Antibody variants against a cod CARD protein

An arginine on one of the target's helices lies where the two antibody chains meet, touched by loops from both. The target is a CARD domain-containing protein from Atlantic cod (Gadus morhua), and the binder is an antibody Fv. All structures and binding outcomes here are computed; none is measured.

Target: LADLELRRVRCEFVKTVKISVIRGLLDDLLEQKVFSTEDKDSVMENERSRKDRARCLIDMVIGKGEKASRIMIASMKKKYYDLCSTLGLISSPAGVGELLP

Starting design: VH: QVQLVQSGAEVKETGESLNISCKVSGNTFGDYVISWVRQMPGNGLEWMGRIYIAKSYTNYRPSFQGHVTISADKSTSTAYLQWRSLKASDTAMYYCARTYVYRGPSILFIKIIDIWGQGTMVTVSS VL: EIVMTQSPLTLPVTPGAPASISCRSSQSLLFLDGFNYLDWYLQKPGQSPQLLIYLASNRLSGVPDRFSGSGSGTDFTLKISRVEAEDVGVYYCMQSLDDPDFGQGTRLEIK

A model of the two together, with the target as the first chain:
Amino acid sequence: LADLELRRVRCEFVKTVKISVIRGLLDDLLEQKVFSTEDKDSVMENERSRKDRARCLIDMVIGKGEKASRIMIASMKKKYYDLCSTLGLISSPAGVGELLP
Amino acid sequence: QVQLVQSGAEVKETGESLNISCKVSGNTFGDYVISWVRQMPGNGLEWMGRIYIAKSYTNYRPSFQGHVTISADKSTSTAYLQWRSLKASDTAMYYCARTYVYRGPSILFIKIIDIWGQGTMVTVSS
Amino acid sequence: EIVMTQSPLTLPVTPGAPASISCRSSQSLLFLDGFNYLDWYLQKPGQSPQLLIYLASNRLSGVPDRFSGSGSGTDFTLKISRVEAEDVGVYYCMQSLDDPDFGQGTRLEIK
């Protein structure tokens, strides 16, 4: 569940994400139609600090549901691989039990 | 071997409250995500929402938000579906089901609903 | 919400004959990782649903090889090469890309 993965990494994402990554993620989320122009504006123009912008971005994505959360993680893995590695998004399974033989 | 065991059938009147349960039993290493699925008489399956038992994180289909409450007791590995005031339209079979998550070499996430409880029939008379 | 539309809604089949069930989604289920997030379930009479096929074409262990899934994007098919009496029930497709949505079901009947 991608939203649970984002919840798991939220604190560290807020601490470490750079403004350039926030801008790039917003562009990707707009392109993939996860965010509207109003959503992007809410993150960049209505929030004042880097950390508040990071909080707004990740919380909005979680609130938009599972597909939105999958898209954010896919964008991060494609463009910001080192950040994903730092956050523990590259390999670990979600916090659920044994799967498929 | 993991099993989902649901509470027994319920016959209720409109306006009454109800709490039905889904207990996860068997080898229980790891945390569980439990979904609730409604099947109205003669109709298909409808996902209602889910809970991540370890943290009590819930997610609801918007049409069920505010109409039911999904909760859990981590200490007993039990999920609950609750109504404060039943309607006749709540008459249905209710399933709980486990969601597994698997990550393969080239897959972001696979999510499947693989283990289902036996169902709890809820009948609400007006 | 992704609307899942199945056809036919009722499928009478002569024993031993092939069967084919269509499922169409209102949005593409082909995700950025190259996989189609579409699953197939069977609900036999009086039983809970059971998973048959995941990611459009992968049979769950223990599912007979007469069942096969195919398709991509918005258009998916479940095929049964030779229908047996034990295959009677309602077949559902379900998208697993977002929070789940089921198709309305296809009732397979022996005629």

Numbering runs sequentially along each chain. Residues marked heavy or light are the antibody's. At the start, the light chain meets target Lys67 and Arg70, heavy CDR-H2 meets target Leu1, Asp3, Leu4 and Arg7, and CDR-H3 reaches from target Leu1 to Leu100. Each variant is built on and compared with the reference, the best design so far.

1. Q: What follows from heavy F29S in CDR-H1 and heavy K111Y in CDR-H3?

A: The variant ranks better and becomes the reference. Heavy Lys111 formed a salt bridge with target Glu66 but sat near the like charge of target Arg70. Tyrosine gives up both interactions and still touches target Leu1, while heavy Asn59 gains a hydrogen bond to target Asp3. Relief of repulsion may outweigh the lost bridge, though F29S, which makes no steady contact, could also contribute.

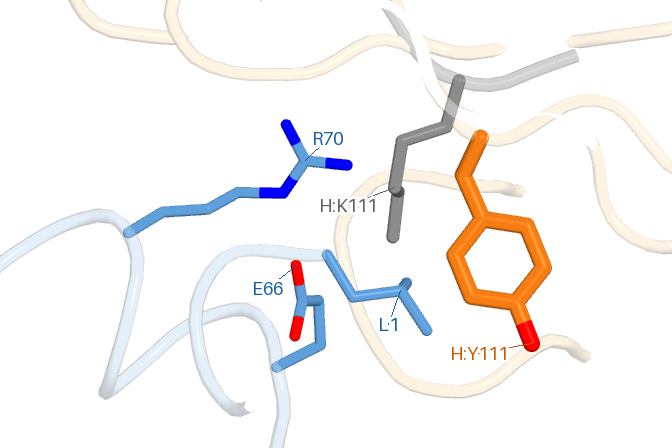
Heavy K111Y beside target Leu1, Glu66 and Arg70, with the old side chain gray, the new one orange and target residues blue. Throughout, dashed lines are the polar contacts of just the one model drawn; some don't hold up in repeat predictions, and the text doesn't count them.

2. Q: How does the design fare with light F31N in CDR-L1 and light L97D in CDR-L3?

A: It ranks far worse, with no reliable placement on the target. Light Phe31 lay against target Arg70 and Ile71, and light Leu97 against target Lys67. Lysine and arginine have long hydrocarbon stems, so small polar replacements probably sacrifice useful nonpolar contact, even when one offers a complementary charge.

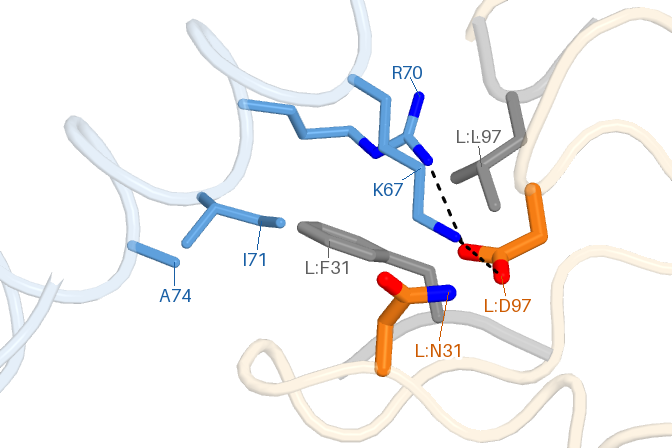
Light L97D and F31N near target Lys67, Arg70, Ile71 and Ala74.

3. Q: What about heavy Y57L, T58E and L108K, together with light Q27D?

A: This is expected to be a far weaker binder, and its position is uncertain. Heavy Tyr57 covered target Leu4 and Arg7, and light Gln27 hydrogen-bonded to target Lys67. Heavy Thr58 and Leu108 only grazed the target. Losing the broad tyrosine ring may matter, but the four substitutions cannot be separated.

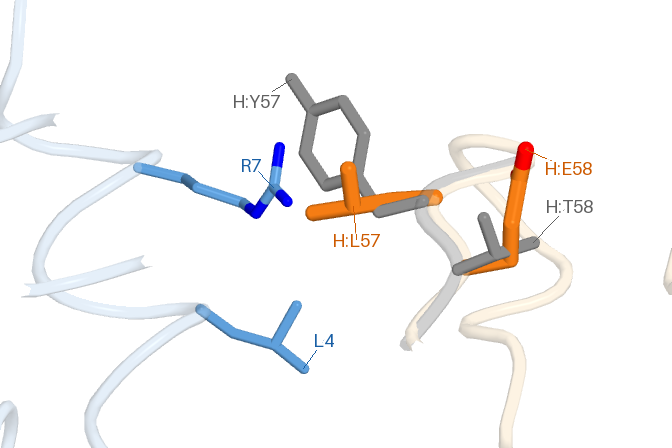
Heavy Y57L and T58E near target Leu4 and Arg7, overlaid on the reference pose.

4. Q: Where do heavy Y57R in CDR-H2 and F109Y in CDR-H3 leave the design?

A: It ranks worse. The antibody settles differently: heavy Arg57 leaves target Leu4 and Arg7 for Leu1 and a salt bridge with Asp3, while heavy Arg50 loses its own bridge to that aspartate. Heavy Tyr109 keeps target Ala2, Glu5 and Arg70 but lets go of Leu1 and Ile73. The new bridge seems merely to replace an existing one.

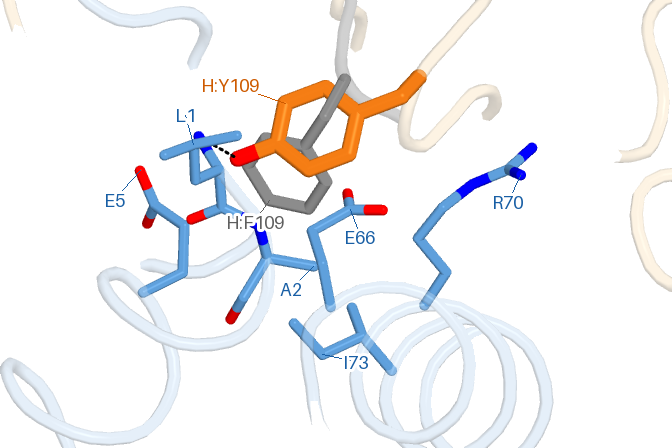
Heavy F109Y among target Leu1, Ala2, Glu5, Glu66, Arg70 and Ile73.

5. Q: Within CDR-H3, what is the effect of heavy P105G, L108Y and Y111R?

A: A weaker binder is expected. Heavy Arg111 loses the tyrosine's contact with target Leu1, and heavy Asn59 no longer bonds to target Asp3. Heavy positions 105 and 108 are marginal to the interface before and after. The result fits the idea that a positive charge at heavy 111 is unwelcome, although glycine may also loosen the loop.

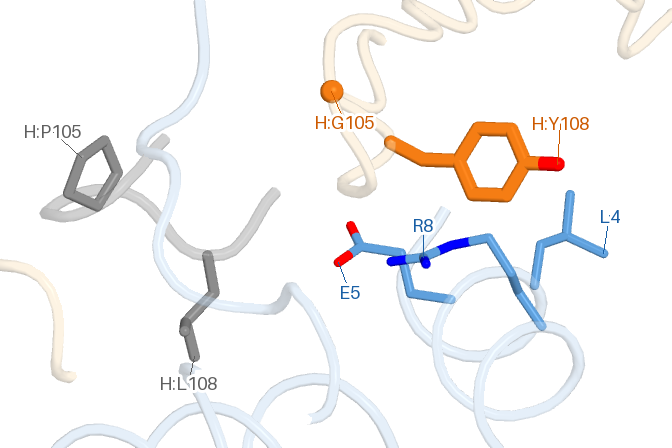
Heavy L108Y and P105G near target Leu4, Glu5 and Arg8, with the reference overlaid on the variant's pose.

6. Q: What happens when heavy G30M, I107S and F109Y are combined?

A: The combination ranks better and is the new reference. As the antibody repositions, heavy residue 109 leaves target Leu1, Ala2, Glu5, Arg70 and Ile73 for Ser92, Pro93 and Val96. Heavy Tyr100 and Val101 gain hydrogen bonds to the backbone of target Gly95 and Gly97, respectively. Heavy Arg103 loses a bridge to target Glu5 but escapes the like charge of Arg8. Neither heavy 30 nor 107 makes steady contact. Since F109Y also appeared in variant 4, its value probably depends on its companions.

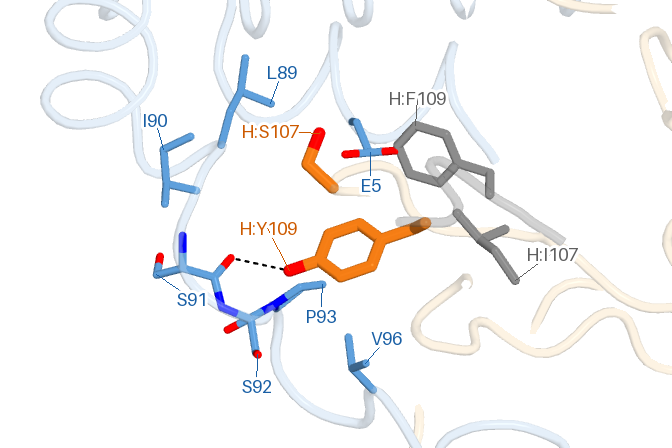
Heavy F109Y and I107S near target Glu5, Ser92, Pro93 and Val96.

7. Q: How do heavy R50D and L108Y with light D98E compare?

A: They rank far worse, leaving no dependable model of the complex. Heavy Arg50 bridged target Asp3 and Glu66, so an aspartate there would likely repel both. Light Asp98 bonded to the backbone of target Glu66 and Lys67, a geometry the longer glutamate may not reproduce. Heavy Leu108 had no steady contact to lose.

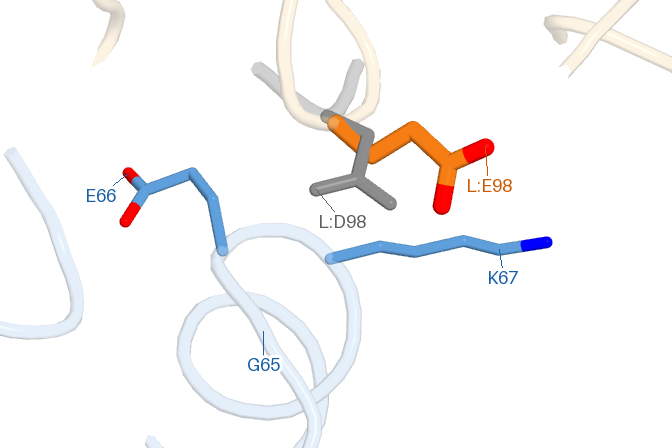
Light D98E near target Gly65, Glu66 and Lys67, overlaid on the reference pose.

8. Q: What comes of heavy Y52F, Y102R and L108F plus light Y37G?

A: The expected result is a far weaker binder that cannot be confidently placed. Heavy Tyr52 touched target Leu4, heavy Tyr102 touched target Leu100, and light Tyr37 lay against target Arg70. Putting a charge beside Leu100 and removing the side chain beside Arg70 are both plausible causes.

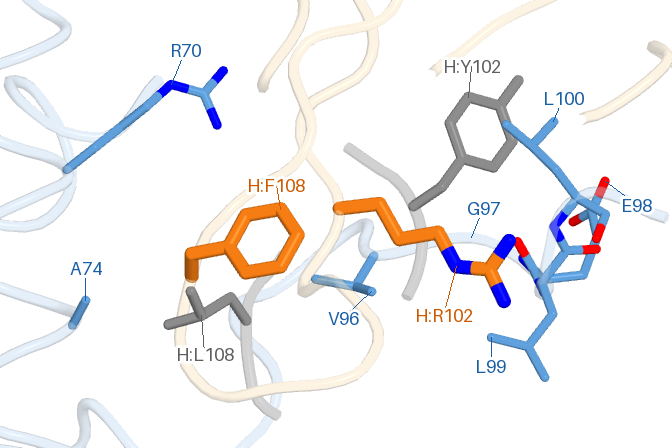
Heavy Y102R and L108F near target Arg70, Ala74 and Val96 to Leu100, overlaid on the reference pose.

9. Q: Suppose the substitutions are heavy R50H and Y57W with light L97A?

A: That variant ranks far worse, and its binding position is unresolved. Histidine is shorter than arginine and mostly uncharged, so it is unlikely to bridge target Asp3 and Glu66. Alanine offers target Lys67 less surface than leucine did, and tryptophan may crowd target Leu4 and Arg7.

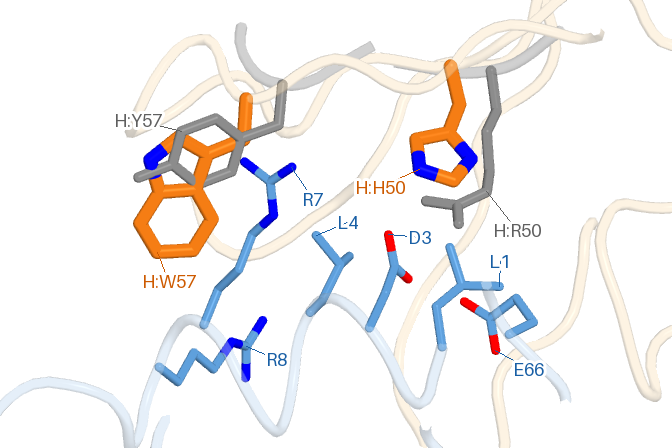
Heavy R50H and Y57W near target Leu1, Asp3, Leu4, Arg7 and Glu66.

10. Q: What is the outcome of heavy Y52D, K55Y and S106G with light S96F?

A: This is expected to be a stronger binder, and it becomes the reference. Light Phe96 keeps the backbone hydrogen bond to target Arg70 and adds contact with target Leu1. Heavy Asp52 still touches target Leu4, heavy 55 and 106 remain without steady contact, and heavy Asn59 loses its bond to target Asp3. Extra nonpolar cover for Leu1 is the likeliest gain, but no variant tests it alone.

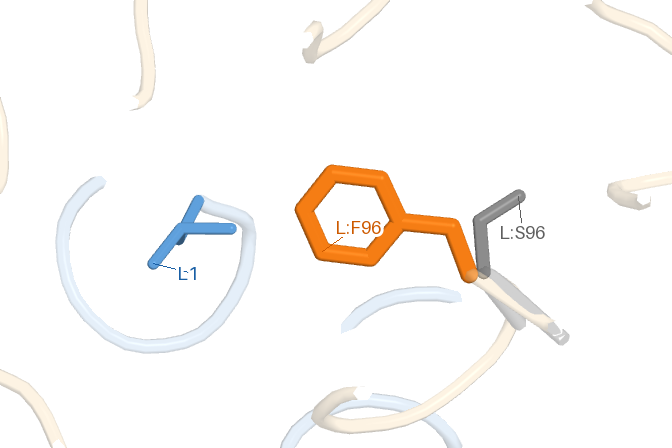
Light S96F beside target Leu1.

11. Q: How do heavy Y102M and Y111E with light F31Y and Y54N perform?

A: They rank far worse, and no trustworthy arrangement emerges. Heavy Tyr111 hydrogen-bonded to target Glu5 and the Leu1 backbone; glutamate would bring a negative charge to that acidic neighbourhood. Heavy Tyr102 and light Tyr54 both lay against target Leu100, which probably misses their rings. Light F31Y adds a hydroxyl where phenylalanine met target Arg70, Ile71 and Ala74.

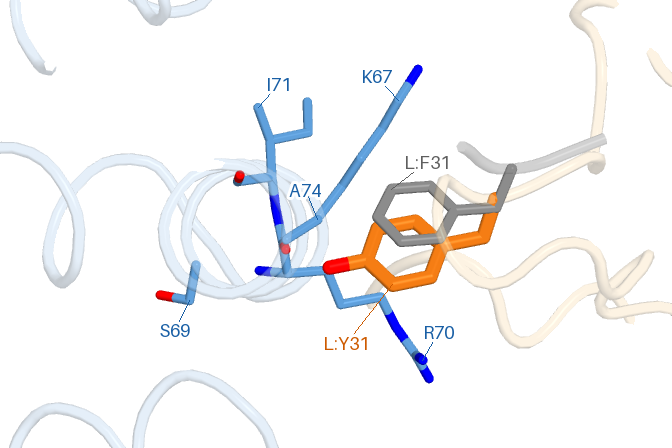
Light F31Y near target Lys67, Arg70, Ile71 and Ala74, overlaid on the reference pose.

12. Q: What do heavy V33F and Y100V do alongside light Y54E, a framework substitution?

A: They give what is expected to be a far weaker binder. Light Glu54 loses the tyrosine's hold on target Leu100 and Pro101, and heavy Val100 loses a faint contact with target Glu98. Heavy Phe33 still meets target Leu1, but the antibody moves, giving up contacts from heavy 52, 101 and 109 to target Leu4, Pro93 and Ser92. New hydrogen bonds to target Asp3 and Glu5 apparently fail to compensate.

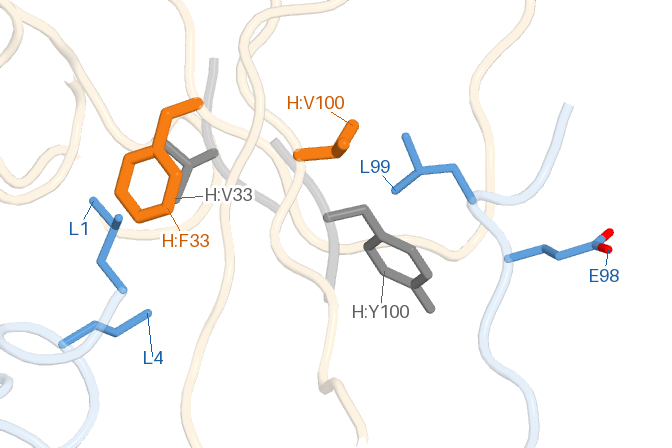
Heavy V33F and Y100V near target Leu1, Leu4, Glu98 and Leu99.

13. Q: Where does heavy V101T with light D98Y and D99E rank?

A: Far worse than the reference. Heavy Thr101 trades valine's contact with target Pro93 for glancing ones. Light Tyr98 still touches target Lys67 but loses the backbone hydrogen bonds to Glu66 and Lys67, while light Glu99 picks up the one to Glu66. Light Gln27 also releases target Lys67. The short aspartate may organize this corner in a way its replacements cannot.

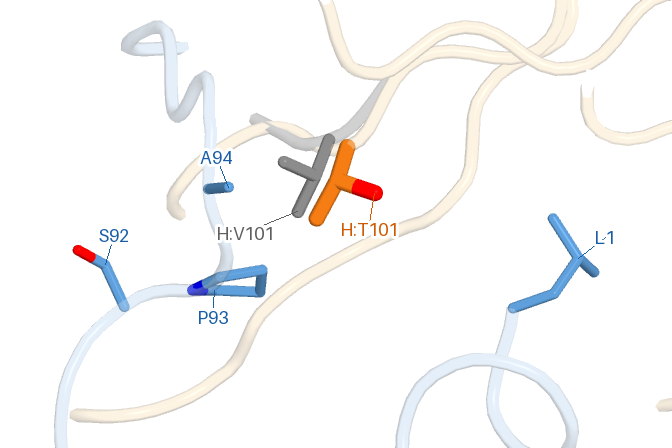
Heavy V101T near target Leu1, Ser92, Pro93 and Ala94.

14. Q: What results from heavy Y109S and I112V with light Y37T?

A: The design ranks far worse. Heavy Ser109 leaves target Ser92 and Pro93, light Thr37 only brushes target Arg70, and heavy Val112 still reaches target Leu100. The antibody reorients, losing the heavy Arg50 bridge to target Glu66 and hydrogen bonds to target Leu1 and Lys67. The two rings probably helped brace the interface.

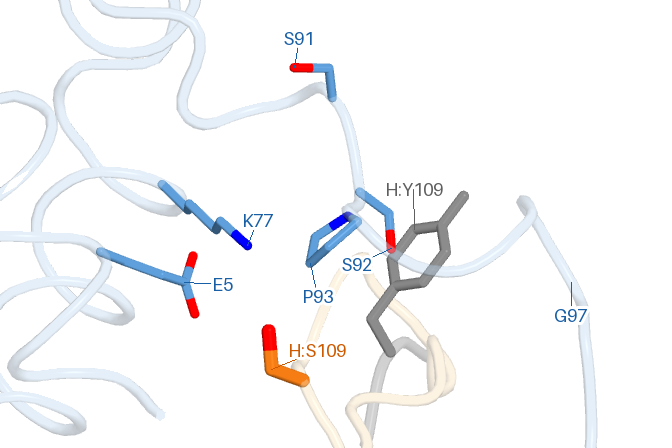
Heavy Y109S near target Glu5, Lys77, Ser92 and Pro93.

15. Q: What is the effect of light Y37L, Y54N and D98T?

A: A far weaker binder is expected, with no secure placement. The substitutions remove the ring beside target Arg70, the ring over target Leu100 and Pro101, and the carboxylate by the backbone of target Glu66 and Lys67. Any of these losses could be responsible.

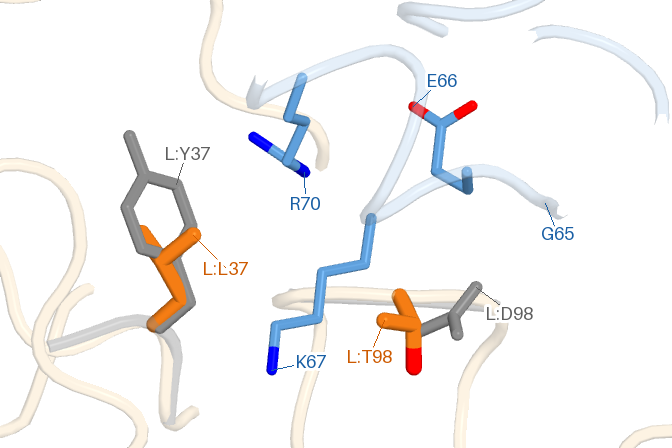
Light D98T and Y37L near target Gly65, Glu66, Lys67 and Arg70, overlaid on the reference pose.

Variant 10 is the best overall. It ranks far better than the start and has a confidently predicted interface. It carries heavy F29S, G30M, Y52D, K55Y, S106G, I107S, F109Y and K111Y, and light S96F.

Final design: VH: QVQLVQSGAEVKETGESLNISCKVSGNTSMDYVISWVRQMPGNGLEWMGRIDIAYSYTNYRPSFQGHVTISADKSTSTAYLQWRSLKASDTAMYYCARTYVYRGPGSLYIYIIDIWGQGTMVTVSS VL: EIVMTQSPLTLPVTPGAPASISCRSSQSLLFLDGFNYLDWYLQKPGQSPQLLIYLASNRLSGVPDRFSGSGSGTDFTLKISRVEAEDVGVYYCMQFLDDPDFGQGTRLEIK

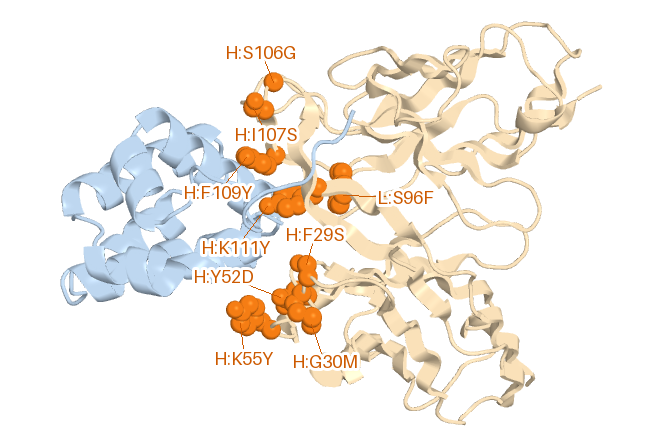
The final complex, with the target pale blue, the binder pale orange and side chains that differ from the start as orange spheres.

Because substitutions came in groups, the lessons for single positions are inferences. Around target Leu1, the predictions favor uncharged rings at heavy 111 and light 96, with arginine at heavy 50 to bridge target Asp3 and Glu66. They favor tyrosine at heavy 57 over target Leu4 and Arg7. Along the target's Lys67 and Arg70 helix, they favor rings at light 31 and 37, leucine at light 97 and aspartate at light 98. The target's tail, from Ser92 to Pro101, is best met by nonpolar surface: valine at heavy 101, and tyrosines at heavy 102, heavy 109 and light 54. The changes to avoid are a charge at heavy 111, loss of the charge at heavy 50, and small or charged replacements for the rings beside target Arg70 and Leu100.